# Mutating an antibody Fv against a (2Fe-2S)-binding protein

Our target is a (2Fe-2S)-binding protein from Actinomycetota, whose residues carry no prefix: MAASKVATLGELTDAVPHRVEVDGVPVCLVRFGDEVKAIHDTCSHQEWSLTDGGTVYGNEVECSLHGSAFDLDDGRPSSLPATRPIPTFAVEIDGDAVLLDVHAPTNDAPFPDH

Our starting Fv has a heavy chain (H:) and a light chain (L:), each numbered sequentially: VH: EVQLQQSGPDLVKPGASVKISCKTSGYTFTQFPIHWVKQSHGKSLEWIGGIRTLRGGASYNQKFKDKATMTVDKSSSTGYMELRSLTSEDSAVYYCTRYGNSELEAQHFAYWGQGTLVTVSS VL: DIQMTQTTSSLSASLGDRVTITCSASQGNSHTLNWYQQKPDGTVKLLIYYASNLASGVPSRFSGSGSGTDYSLTISNLEPEDIATYYCQQHINNRYTFGGGTKLEIK

Structure prediction before any mutation:
């Protein structure tokens, strides 16, 4: 129920999407200096991994398959073809540890169904 | 009819800056990034960077990170690229370009501006 | 970084010829390989996307093929308007890399 360590800051390159898997949930992490932002790794348009070739433009990540982009703060798409938000997560930094809880998303976007 | 209309040619002195415009029409400006490409005389095309137009977030080719600054003006549907600290190596034609339409085919530059010649002369 | 190699920088052919332009990529797993035509006046057009799909309005005499690291562009019946420089380009991880170009001239 509580946040768990999912990465270290040293593993993350600034503005480069990094995938972790937490309790079966794939998460896209993006570091900006001493801050890390987290969204679900699955593009809502098609179930493509955002960390699989995705690119960060400012505070957005662009999916490499069709060019949909998602805001890292609220998970909302900023361009077609995606029209639905993706889950976002709060991140805590403790020393060099990156902590989050995938069971406590910060928006009400639905998780992808299987 | 997507159109990308670039500003006219510039002759500039070394050490100065130049700002190239790319006025767009025929589509919803905020739905597609604008990309910029350099071509030195007789050379290949070289990607500079792209800027997402809704929020102005940019991604730069590392080679150009300290040379180029991309911005947008949503009210005029216009992208800009400024080149600073110009040297003769910056003399080139600069193109703006946009991805094509298609949920399956968005990763190609389907629309191109006419190019802007920048000449840096001593 | 991806390197794109077009070993033939210039090529002369006669009208009506079948012309093939090749491109090699340093990484062998892209489905985002594109071909562009640049006319002598500087105009750039997309010809082929995803290695083999014709872009809108491109004549059927153009075709693309290849996979992995090796790709080609073919013009089956060379027309005067096909005088241009042809570039391959690949996009992986938002890195847009162009080949050196192949300038096509009429004999």

Nothing here comes from an experiment; every structure and every change in binding is a model's prediction.

## Step 1: H:H35Q and H:G50S

With H:H35Q and H:G50S in place, predicted binding is far weaker than for the starting design, which remains our running best. Both original residues sit by the target's Y57: H:H35, in CDR-H1, rests against it, and H:G50, in CDR-H2, grazes it. Losing the histidine ring or crowding the tyrosine could hurt, but the variant has no reliable pose, and we cannot separate the two mutations.

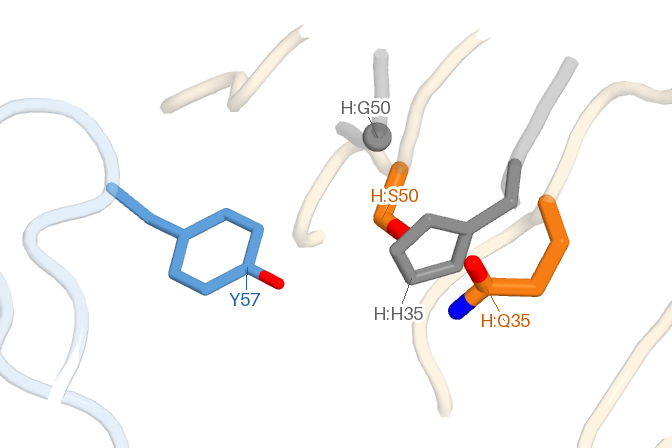
H:G50S and H:H35Q beside Y57, with old side chains gray, new ones orange and target residues blue. Each close-up shows one of several predicted models, with close polar atoms joined by dashes; the text counts only contacts that most of the models share.

## Step 2: H:G50V and H:Q107H

Next we examine H:G50V with H:Q107H, and the computed result is a large loss relative to the running best. In CDR-H3, H:Q107 lies against S64 and hydrogen-bonds to its backbone. Histidine may not reproduce that bond, and valine may need more room than there is beside Y57. Without a trustworthy pose, both remain guesses.

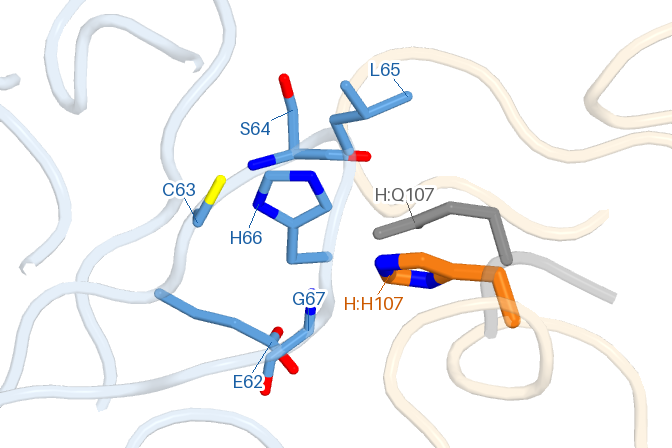
H:Q107H and the target stretch from E62 to G67.

## Step 3: H:P33K and H:A58I

When H:P33K and H:A58I enter the running best, modelled binding declines sharply. Beforehand, H:P33 in CDR-H1 just brushes E62, and H:A58 in CDR-H2 skims V56, Y57 and G58. You might expect lysine to suit a nearby glutamate, yet this variant cannot be placed with confidence. Perhaps the larger side chains do not fit, or the loop needs its proline.

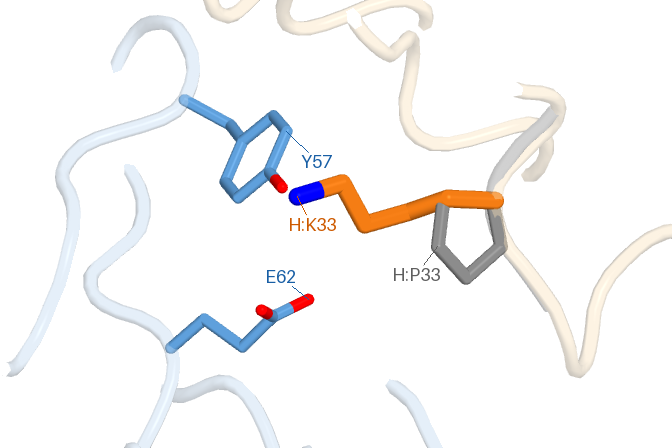
H:P33K near Y57 and E62, with the variant laid onto the earlier design's pose.

## Step 4: H:L54P and L:Y50A

With H:L54P and L:Y50A, the binder is predicted to grip the target about as well as before. H:L54 in CDR-H2 leans on S78, which proline hardly reaches, and alanine in CDR-L2 gives up a faint contact with L65. Elsewhere, H:Q31 loses its hydrogen bond to L80, while H:Q107 gains a backbone-to-backbone bond with S64. These changes may offset each other, and neither mutation is kept.

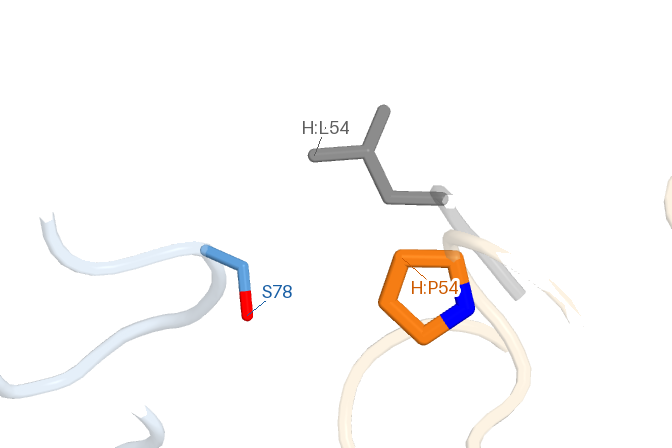
H:L54P next to the target's S78.

## Step 5: H:Q31E

With H:Q31E in place, expected binding is about the same as for the running best. This CDR-H1 glutamine hydrogen-bonds to the backbone of L80, whereas glutamate only grazes S79 and L80. That bond therefore seems to contribute little. We stay with the starting design.

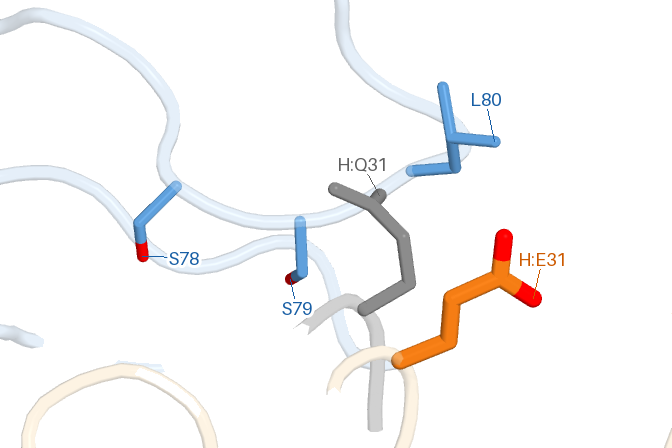
H:Q31E alongside S78, S79 and L80 of the target.

## Step 6: L:T32Y

We turn to L:T32Y, and the predicted result is a gain over the running best. Threonine at this CDR-L1 position makes no lasting contact with the target. Tyrosine hydrogen-bonds to the backbone of D52 and to S64, and also settles against S64. Its length plausibly bridges a gap, delivering a hydroxyl to polar partners that threonine cannot reach. This variant becomes the running best.

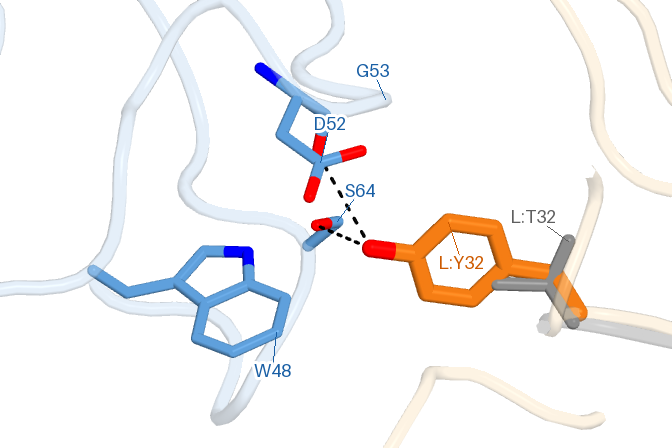
L:T32Y among W48, D52, G53 and S64, with the old binder laid onto the new pose.

## Step 7: H:G57Y and H:Y99F

When H:G57Y and H:Y99F are introduced, computed binding falls steeply, so we carry neither forward. H:Y99 in CDR-H3 presses on E62 and hydrogen-bonds to both E62 and Y57, and phenylalanine lacks the hydroxyl for such bonds. Meanwhile, H:G57 in CDR-H2 lightly touches the target's Y57 and G58, where a bulky ring might clash. Either could be responsible, and no dependable pose emerges to guide us.

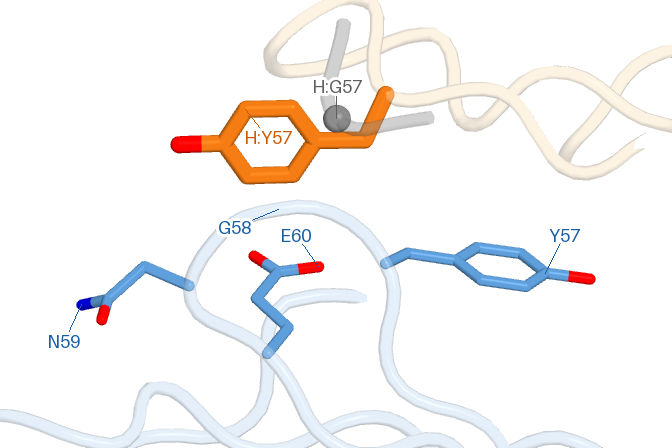
H:G57Y beside the target's Y57, G58, N59 and E60.

## Step 8: H:S102G and L:Y32N

With H:S102G and L:Y32N, the modelled grip is about the same. Asparagine loses the tyrosine's contacts with D52 and S64. In CDR-H3, H:S102 brushes H66 and P81, the glycine replacing it brushes L65 and H66, and neighbouring H:E103 gains a backbone hydrogen bond to H66. A more flexible loop may compensate for the missing tyrosine, though we never see the glycine alone. The running best keeps H:S102 and L:Y32.

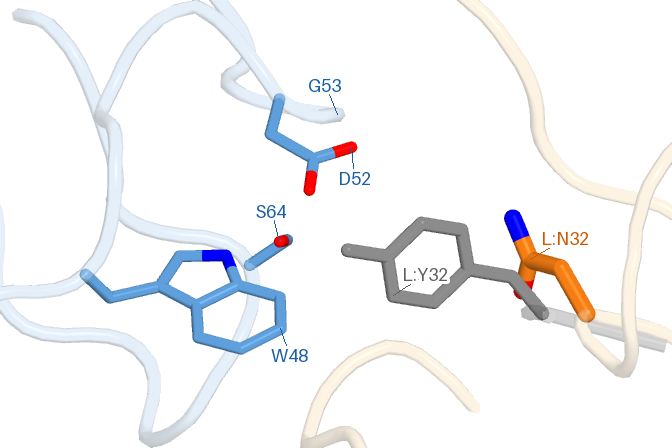
L:Y32N with target residues W48, D52, G53 and S64.

## Step 9: H:P33G

With H:P33G in place, predicted binding is far weaker than for the running best. A slight contact with E62 disappears, as does the bond from H:Q31 to L80. The contacts do not explain so large a drop, since steps 4 and 5 lose that bond with little consequence. Proline may instead hold CDR-H1 in shape, which would also fit step 3. It stays.

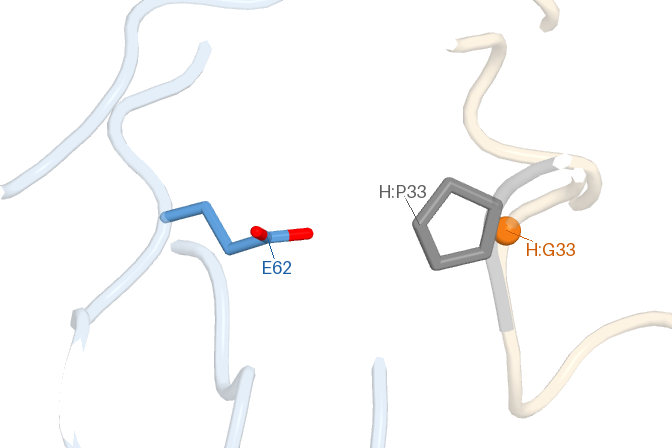
H:P33G near the target's E62.

## Step 10: L:Y50F

For the L:Y50F variant, the binding prediction is parity with the running best. The CDR-L2 tyrosine now only skims W48, and phenylalanine makes no persistent contact. Together with the alanine in step 4, this suggests a peripheral position. The running best is unchanged.

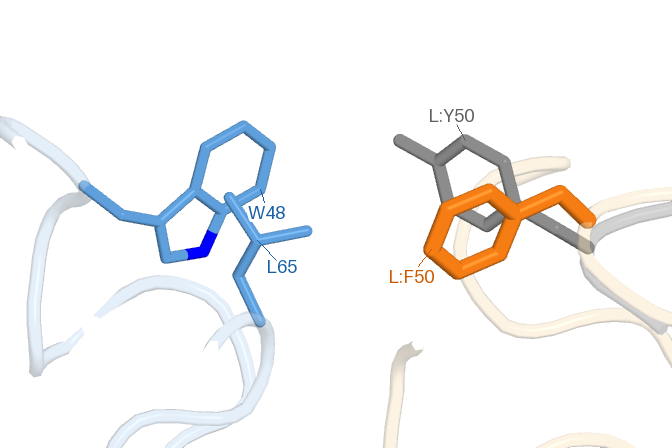
L:Y50F with the target's W48 and L65.

## Step 11: H:L104Y and H:E105I

When H:L104Y and H:E105I go into the running best, predicted binding improves. Both original CDR-H3 residues scarcely reach L65. Now H:Y104 lies against it, while H:I105 nestles against W48 and L65 and forms a backbone-to-backbone hydrogen bond with L65.

Elsewhere, H:R55 gains a salt bridge with E60, the H:E103 backbone bonds to H66, and L:N93 meets V16. Tryptophan and leucine offer a greasy surface that probably suits isoleucine better than charged glutamate, and the tyrosine ring may cover more of it. The credit belongs to the pair, and both are carried forward.

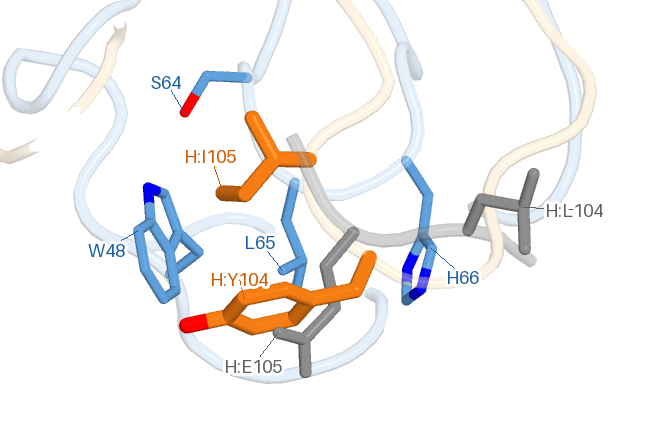
H:E105I and H:L104Y beside W48, S64, L65 and H66.

## Step 12: H:L54K

With H:L54K, the binder is expected to hold the target about as firmly as our new running best. Lysine preserves leucine's packing against S78 and adds a hydrogen bond to its backbone. That bond may merely replace one with water, which would explain the lack of benefit. We keep leucine.

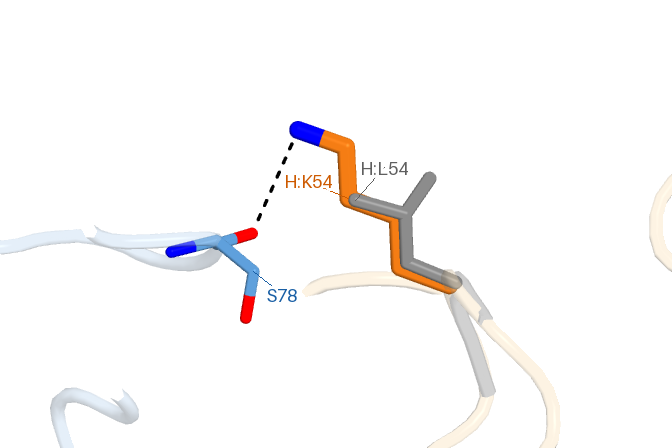
H:L54K beside S78 of the target.

## Step 13: H:H35Y and H:R55F

With H:H35Y and H:R55F in place, computed binding is much weaker, and the running best stands. H:H35 both packs against Y57 and hydrogen-bonds to it, while tyrosine finds no stable contact. In CDR-H2, H:R55 forms salt bridges with E60 and D71, which phenylalanine cannot make.

The pose shifts, putting H:F55 against E62, S64, H66 and G67. H:Q31 lets go of S79 and L80, and H:Y99 loses its bond to Y57. The new packing apparently cannot replace the polar network, though either mutation could drive the loss.

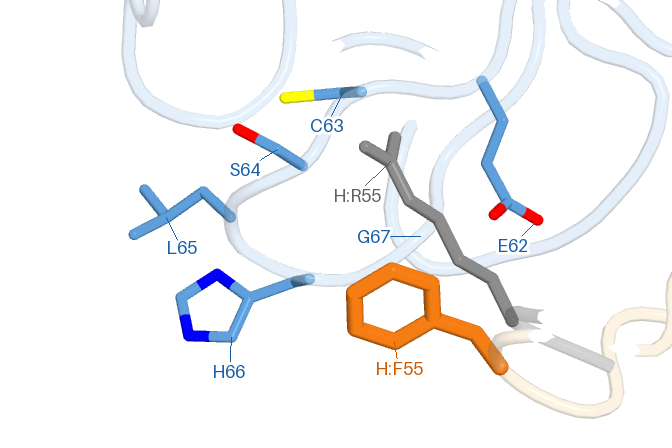
H:R55F with target residues E62 to G67, the old binder laid onto the new pose.

## Step 14: H:L54K and L:H31K

We examine H:L54K together with L:H31K, and predicted binding is level with the running best. H:K54 rests on S78 as leucine does, and in CDR-L1 neither L:H31 nor its replacement steadily engages the target. H:R55 loses its salt bridge to E60 at no evident cost. Neither mutation is retained.

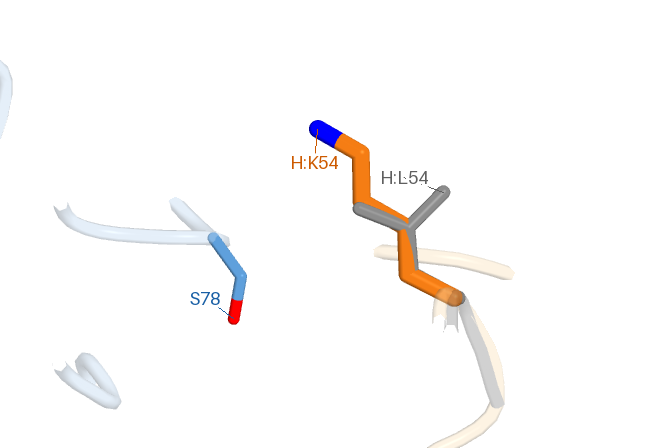
H:L54K and the target's S78.

## The resulting design

The best design overall carries L:T32Y, H:L104Y and H:E105I. It is predicted to bind far better than the start, and its interface is modelled with confidence.

Here is its sequence: VH: EVQLQQSGPDLVKPGASVKISCKTSGYTFTQFPIHWVKQSHGKSLEWIGGIRTLRGGASYNQKFKDKATMTVDKSSSTGYMELRSLTSEDSAVYYCTRYGNSEYIAQHFAYWGQGTLVTVSS VL: DIQMTQTTSSLSASLGDRVTITCSASQGNSHYLNWYQQKPDGTVKLLIYYASNLASGVPSRFSGSGSGTDYSLTISNLEPEDIATYYCQQHINNRYTFGGGTKLEIK

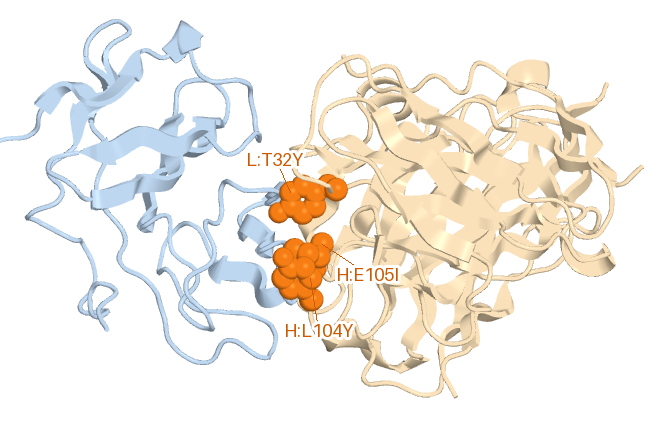
The whole final complex, with the target pale blue, the binder pale orange and side chains that differ from the start as orange spheres.

## What this target wants from a binder

The predictions favor a polar core around the target's Y57 and its acidic neighbours. H:H35 and H:Y99 hydrogen-bond to Y57, while H:R52 and H:S59 pack against it. Arginines supply the complementary charge, H:R52 for E62 and H:R55 for E60 and D71, and H:Y99 and H:Q107 add hydrogen bonds to E62.

Beside that core, they favor aromatic and hydrophobic side chains, H:Y104 and H:I105, over the W48 and L65 patch, with the CDR-H3 backbone bonding along S64 to H66. They also favor a long, hydroxyl-bearing side chain, L:Y32, reaching D52 and S64, although asparagine there does about as well when paired with H:S102G.

The substitutions tried at H:Q31, H:L54, L:H31 and L:Y50 make little predicted difference. What the predictions warn against is replacing H:P33. Less certainly, because those mutations come in pairs, they also discourage disturbing the polar core or enlarging H:G50, H:G57 and H:A58, the small residues beside the target's Y57.